User: The target is a phage-associated protein of the BcepMu gp16 family from Pasteurellaceae, possibly just one domain of it.

Target sequence: MYSTVKHIVPQGEKRNMTNTVKTANQIKLEFHQQGKTISSWAKENGYSRTDVSRVINGLAKGQRGKTLEIAVKLGMVIL

Starting nanobody: QVQLQESGGGLVEAGGSLRLSCLGSGLMSRVYAMGWFRQAPGKEREFVASILIRDGYTNYADSVKGRFTISRDNAKNTVYLQMSSLKPEDTAVYYCAGLLGPYDYVWGQGTQVTVSS

Where is the site?

Reply: Every structure and binding effect here is predicted, not measured. The nanobody's CDR loops meet a target helix bearing Leu68, Glu69, Val72 and Lys73, along with nearby loop residues. Its framework residues Phe37 and Phe47 cover the target's tail, Ile78 and Leu79.

User: Compare each mutant with the incumbent, the best design so far. Replacements are always in the binder. In CDR2, Tyr57 rests against target Lys73. How does Tyr57 to Glu stack up on binding?

Reply: Far behind the incumbent in the prediction, with no reliable pose. Glutamate could in principle pair with lysine, but this spot probably needs a broad ring against the lysine's hydrocarbon stem.

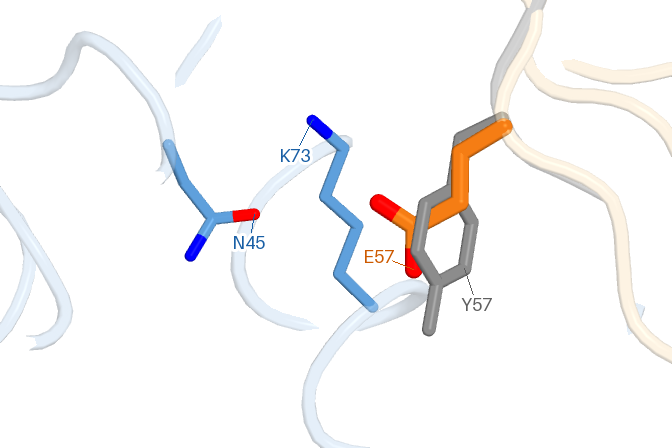
Tyr57 to Glu, overlaid on the earlier pose, with the old side chain gray, the new one orange, and target Asn45 and Lys73 blue. Here and below, any dashes link polar atoms that lie close in one sampled model; a bond that most other predictions lack is treated as absent in the text.

User: Tyr32 in CDR1 touches target Arg64, Gly65 and Leu68, and hydrogen-bonds to the Gly65 backbone. Is Tyr32 to Asp worse at binding than the incumbent?

Reply: Yes, it is predicted to be worse. Aspartate keeps the hydrogen bond and Leu68 contact and forms a salt bridge with Arg64. However, the pose shifts, and binder Phe37 and Ser50 lose interactions with the target's tail, which may outweigh the new charge pair.

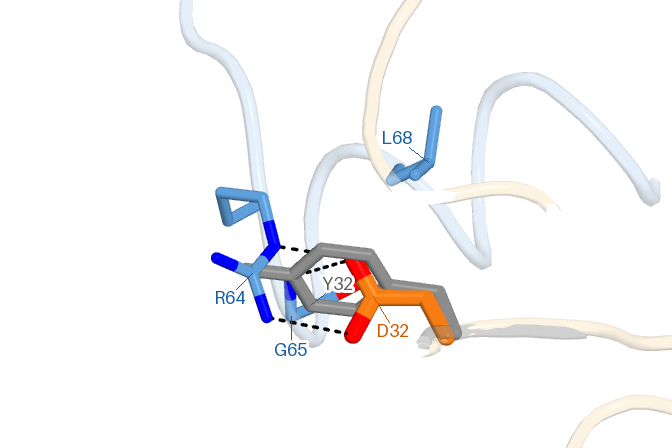
Tyr32 to Asp, with the old binder overlaid on the new pose, beside target Arg64, Gly65 and Leu68.

User: Leu52 in CDR2 nestles against target Glu69, Val72 and Lys73. Tell me plainly whether Leu52 to Pro helps or harms binding.

Reply: It harms predicted binding severely, and no dependable pose emerges. Proline likely gives up leucine's reach toward the helix and may distort the binder's backbone.

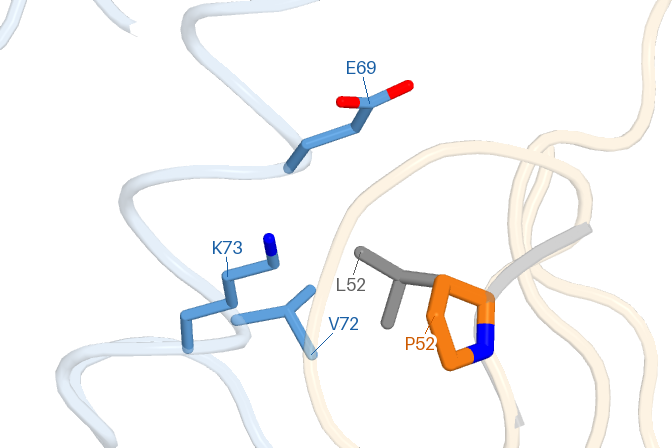
Leu52 to Pro, overlaid on the earlier pose, with target Glu69, Val72 and Lys73.

User: Tyr57 touches target Lys73, while Leu99 in CDR3 meets target Leu68 and Val77. How does Tyr57 to Leu with Leu99 to Arg compare?

Reply: Far behind the incumbent, as computed, and its placement is uncertain. Losing the ring or pushing a charge into a hydrophobic patch could each be responsible.

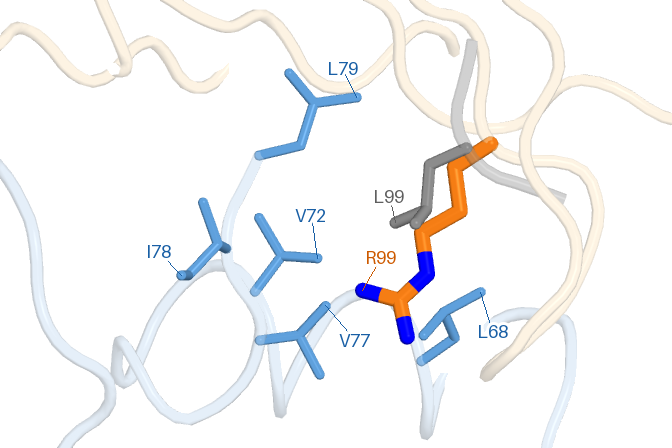
Leu99 to Arg, overlaid on the earlier pose, with target Leu68, Val72 and Val77 through Leu79.

User: Arg54 in CDR2 lies against target Glu69 and forms a salt bridge with it. Is Arg54 to Gly a worse binder?

Reply: Yes, much worse by prediction, without a trustworthy pose. Glycine removes the charge pair and may also loosen the loop.

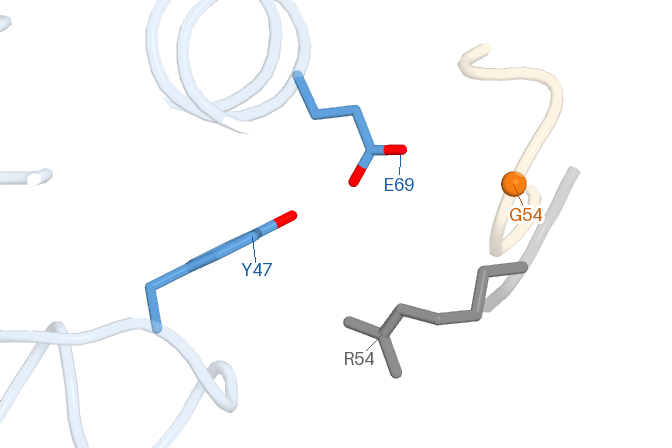
Arg54 to Gly, with target Tyr47 and Glu69.

User: Back to Leu52, against target Glu69, Val72 and Lys73. Does Leu52 to Lys help or harm?

Reply: It greatly harms modelled binding, leaving no clear pose. Although Glu69 offers an opposite charge, the lysine would also sit by hydrophobic Val72 and positive Lys73, probably a poor trade.

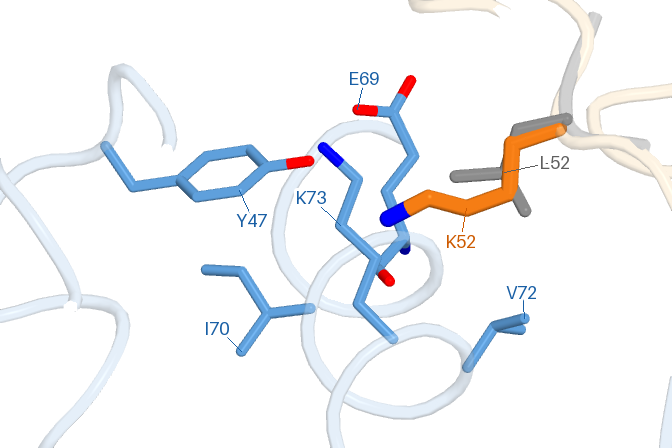
Leu52 to Lys, overlaid on the earlier pose, with target residues including Glu69, Val72 and Lys73.

User: In CDR3, Leu99 contacts target Leu68 and Val77, while Tyr105 touches target Leu79 and hydrogen-bonds to the Ile78 backbone. Where does Leu99 to Tyr with Tyr105 to Val stand?

Reply: Far behind the incumbent in predicted binding, with no convincing placement. Tyrosine may crowd position 99, and valine lacks the old reach at 105, but their effects cannot be separated.

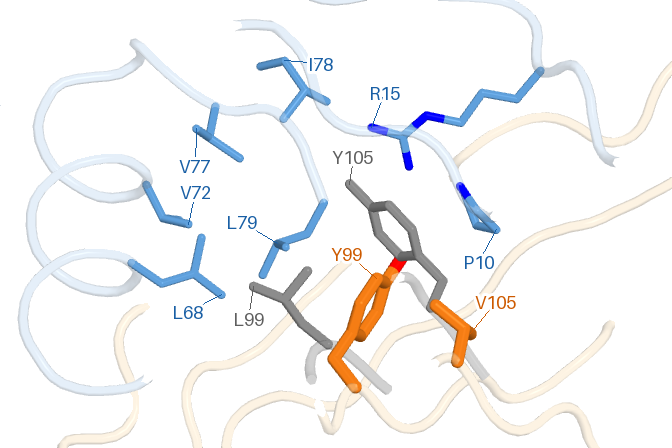
Leu99 to Tyr and Tyr105 to Val, with target residues including Leu68, Val77, Ile78 and Leu79.

User: With those same contacts at stake, is Leu99 to Ile with Tyr105 to Phe worse than the incumbent?

Reply: Yes, it is computed to be far worse, and the pose is unresolved. One replacement moves a branch and the other removes a hydroxyl, suggesting that exact shape, the hydrogen bond, or both matter here.

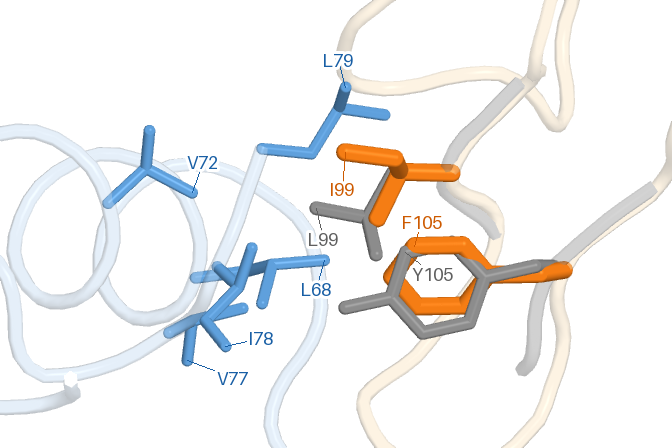
Leu99 to Ile and Tyr105 to Phe, overlaid on the earlier pose, with target Leu68, Val72 and Val77 through Leu79.

User: Pro102 in CDR3 touches target Leu68. Plainly, does Pro102 to Val help or harm?

Reply: It helps predicted binding, and this mutant becomes the incumbent. Valine reaches target Leu59, Ala60, Lys61 and Val77. Binder Ala97 gains contact with target Leu79, though binder Tyr32 loses its hydrogen bond. Removing proline's ring plausibly lets CDR3 settle along the target loop while staying hydrophobic.

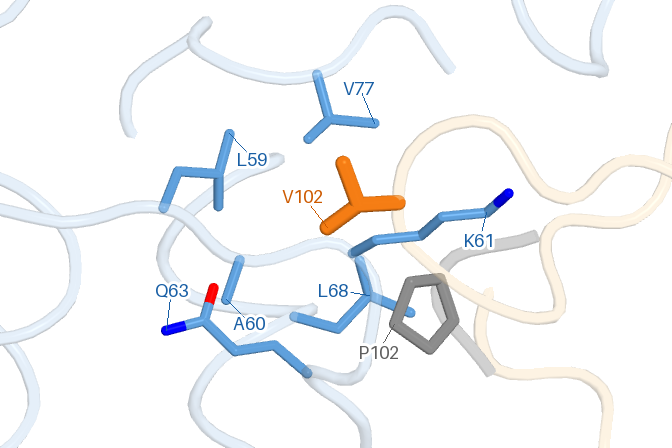
Pro102 to Val, with target Leu59, Ala60, Lys61, Gln63, Leu68 and Val77.

User: Next door, Leu100 grazes target Arg64 and Leu68, and Gly101 grazes target Gln63 and Leu68. How does Leu100 to Arg with Gly101 to Ala stack up?

Reply: Ahead of the incumbent, as modelled, so both are carried forward. Ala101 sits against target Gly62, while Arg100 remains peripheral. Alanine may fill a small gap and steady the loop, but neither replacement can be credited alone.

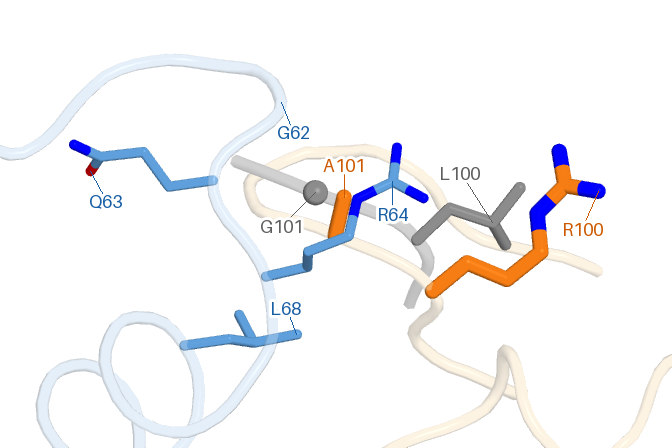
Leu100 to Arg and Gly101 to Ala, with target Gly62, Gln63, Arg64 and Leu68.

User: Arg30 in CDR1 lies near another positive charge, target Arg64. Is Arg30 to Lys worse at binding?

Reply: No, the predictions are comparable, and the incumbent stays. Lysine makes no consistent target contact, and binder Arg45 loses a backbone hydrogen bond to target Asn16. Position 30 seems to contribute little.

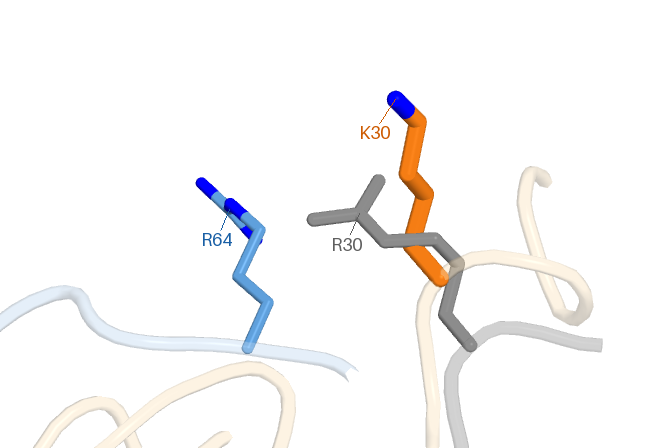
Arg30 to Lys, with target Arg64.

User: Leu52 still meets target Glu69, Val72 and Lys73. Tell me whether Leu52 to Phe helps or harms.

Reply: It harms computed binding. Phenylalanine touches the same residues, so the contacts don't explain the loss. The rigid ring may simply fit less comfortably.

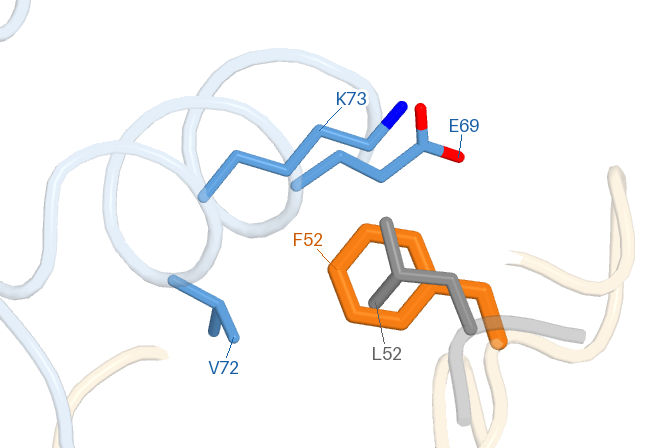
Leu52 to Phe, with target Glu69, Val72 and Lys73.

User: Asp55 in CDR2 forms a salt bridge with target Lys73. How does Asp55 to Asn fare against the incumbent?

Reply: Behind it, by prediction. Asparagine loses the bridge and only brushes target Tyr47 and Glu69, although binder Arg45 gains a backbone hydrogen bond to target Met17. Since the side chain's size hardly changes, the negative charge is probably what counts.

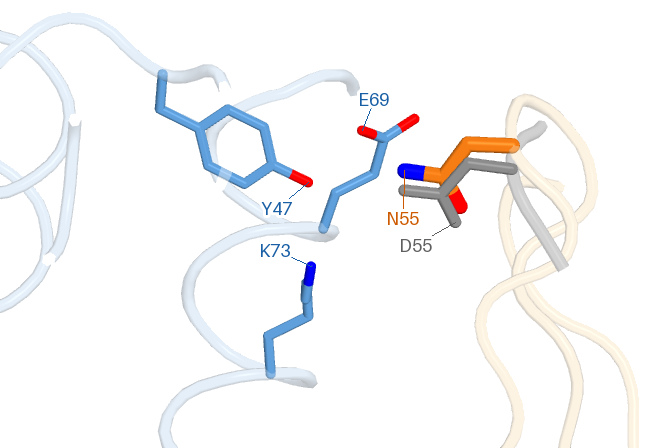
Asp55 to Asn, with target Tyr47, Glu69 and Lys73.

User: Arg30 sits near target Arg64, and Tyr32 covers target Arg64, Gly65 and Leu68. Is Arg30 to Ser with Tyr32 to Glu worse?

Reply: No, expected binding is about the same, so the incumbent remains. Ser30 skims Arg64, while Glu32 contacts Arg64 and Leu68 and hydrogen-bonds to the Gly65 backbone. Reduced charge repulsion may offset lost framework contacts with target Asn16 and Met17.

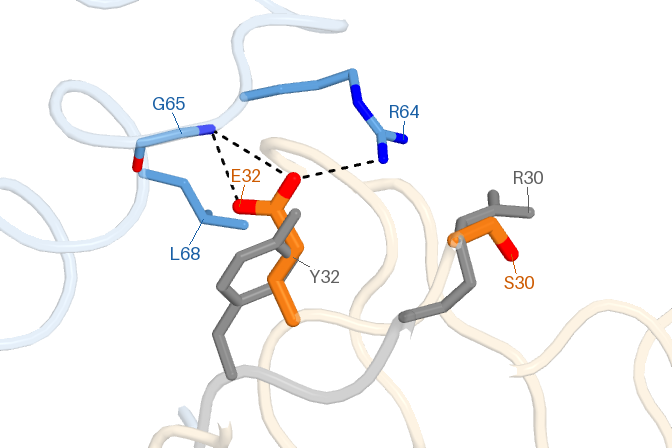
Arg30 to Ser and Tyr32 to Glu, with target Arg64, Gly65 and Leu68.

User: Leu52 lies on target Glu69, Val72 and Lys73, and Asn59, also in CDR2, just reaches target Val72 and Leu79. Does Leu52 to Gln with Asn59 to Phe help or harm?

Reply: It harms predicted binding badly, with no credible pose. A polar group at 52 may suit Val72 poorly, or the added bulk at 59 may obstruct the fit.

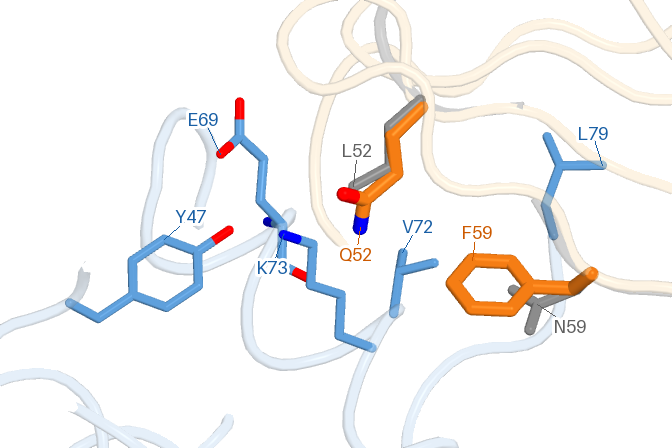
Leu52 to Gln and Asn59 to Phe, overlaid on the earlier pose, with target Tyr47, Glu69, Val72, Lys73 and Leu79.

User: Leu99 now touches target Leu68 and Leu79. How does Leu99 to Ile compare on its own?

Reply: Behind the incumbent in computed binding. Isoleucine keeps Leu79 but loses Leu68, and the pose shifts. Binder Tyr32 also leaves Leu68, and binder Phe37 parts from target Met17 and Ile78. Branching closer to the backbone apparently disturbs the fit well beyond this position.

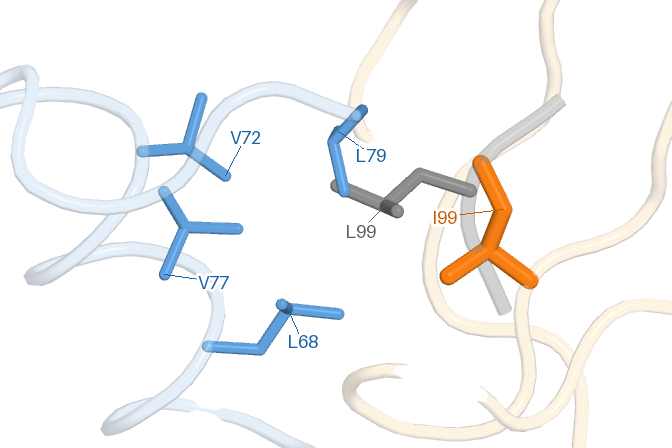
Leu99 to Ile, with target Leu68, Val72, Val77 and Leu79.

User: Ala33 in CDR1 lightly contacts target Leu79, and Leu52 meets target Glu69, Val72 and Lys73. Is Ala33 to Ile with Leu52 to Ile worse?

Reply: No, it is modelled as roughly level, and neither is kept. Ile52 retains Glu69 and Lys73, while Ile33 takes over Val72, possibly compensating. The pose shifts, trading some framework contacts for new ones from binder Arg54 to target Asn45 and Lys66.

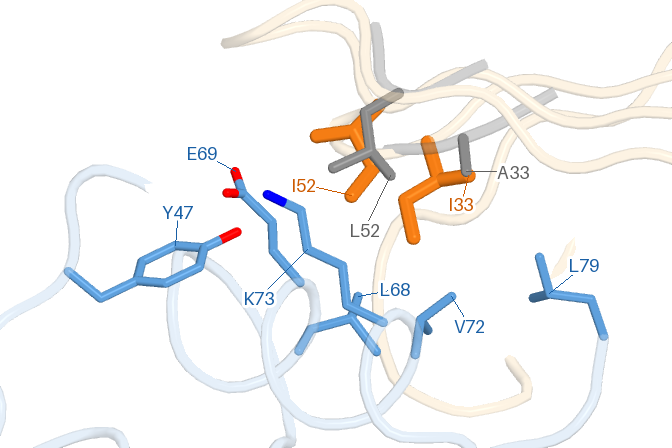
Ala33 to Ile and Leu52 to Ile, with target residues including Glu69, Val72, Lys73 and Leu79.

User: Tyr57 still rests on target Lys73. Tell me plainly whether Tyr57 to Trp helps or harms.

Reply: It helps, by prediction, giving a new incumbent. Tryptophan keeps the Lys73 contact, and binder Tyr103 gains one with target Pro10. The larger ring may cover the lysine's stem more fully, which would also fit glutamate's poor showing here.

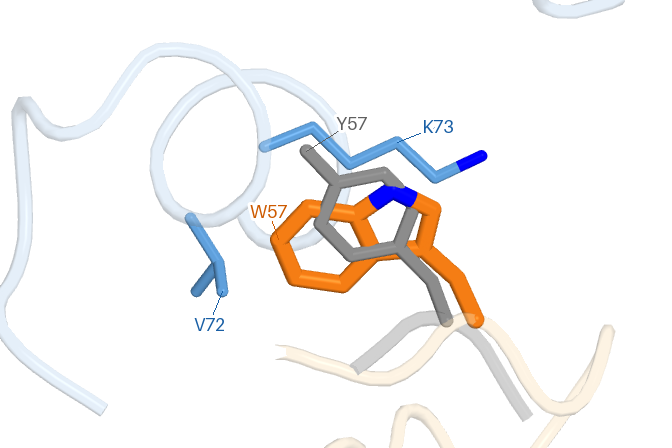
Tyr57 to Trp, with target Val72 and Lys73.

User: Tyr32 contacts target Arg64, Gly65 and Leu68, and Ala101 touches target Gly62 and Arg64. How does Tyr32 to Leu with Ala101 to Ile stack up?

Reply: Behind the incumbent in predicted binding. Leu32 keeps the same partners, but Ile101 loses Gly62, and binder Arg54 lies less snugly against target Glu69. Isoleucine may be too bulky there, though losing the ring at 32 could also contribute.

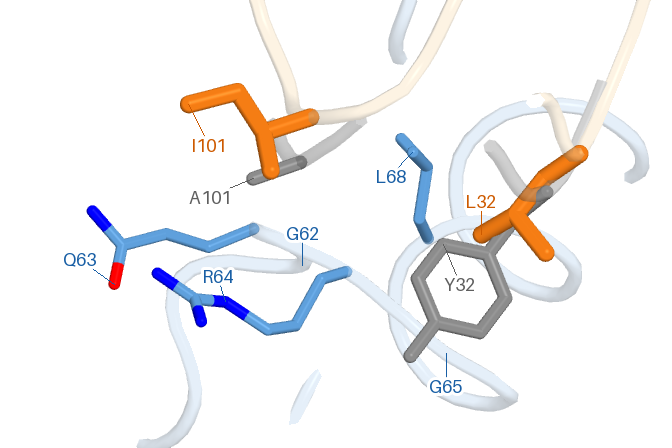
Tyr32 to Leu and Ala101 to Ile, with target Gly62 through Gly65 and Leu68.

User: Which design is best overall?

Reply: The one carrying Tyr57 to Trp, Leu100 to Arg, Gly101 to Ala and Pro102 to Val. It is predicted to bind far better than the start, with a confidently modelled interface.

Its sequence: QVQLQESGGGLVEAGGSLRLSCLGSGLMSRVYAMGWFRQAPGKEREFVASILIRDGWTNYADSVKGRFTISRDNAKNTVYLQMSSLKPEDTAVYYCAGLRAVYDYVWGQGTQVTVSS

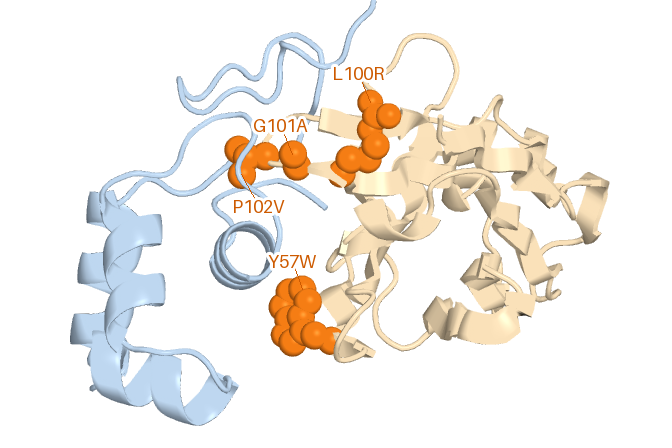
The whole final complex, with the target pale blue, the binder pale orange and the changed side chains as orange spheres.

User: What does this target want from a binder?

Reply: Along the target helix, the predictions favor a CDR2 with a medium aliphatic side chain at 52 and a large aromatic at 57. Binder Arg54 and Asp55 supply the opposite charges for target Glu69 and Lys73.

In CDR3, they favor leucine at 99 against target Leu68, Val77 and Leu79, and alanine at 101, whose gain appears only alongside Arg100. Valine at 102 adds hydrophobic contact and, in the final design, backbone hydrogen bonds with target Gly62 and Gln63. Binder Phe37, Phe47, Ser50 and Tyr105 hold the target's tail, while binder Tyr32 covers the approach to the helix. Position 30 appears tolerant.

The predictions argue against proline, lysine or phenylalanine at 52, isoleucine at 99, aspartate at 32, and removing either CDR2 salt bridge. Above all, they favor keeping a well-fitted hydrophobic contact over exchanging it for a possible charge pair.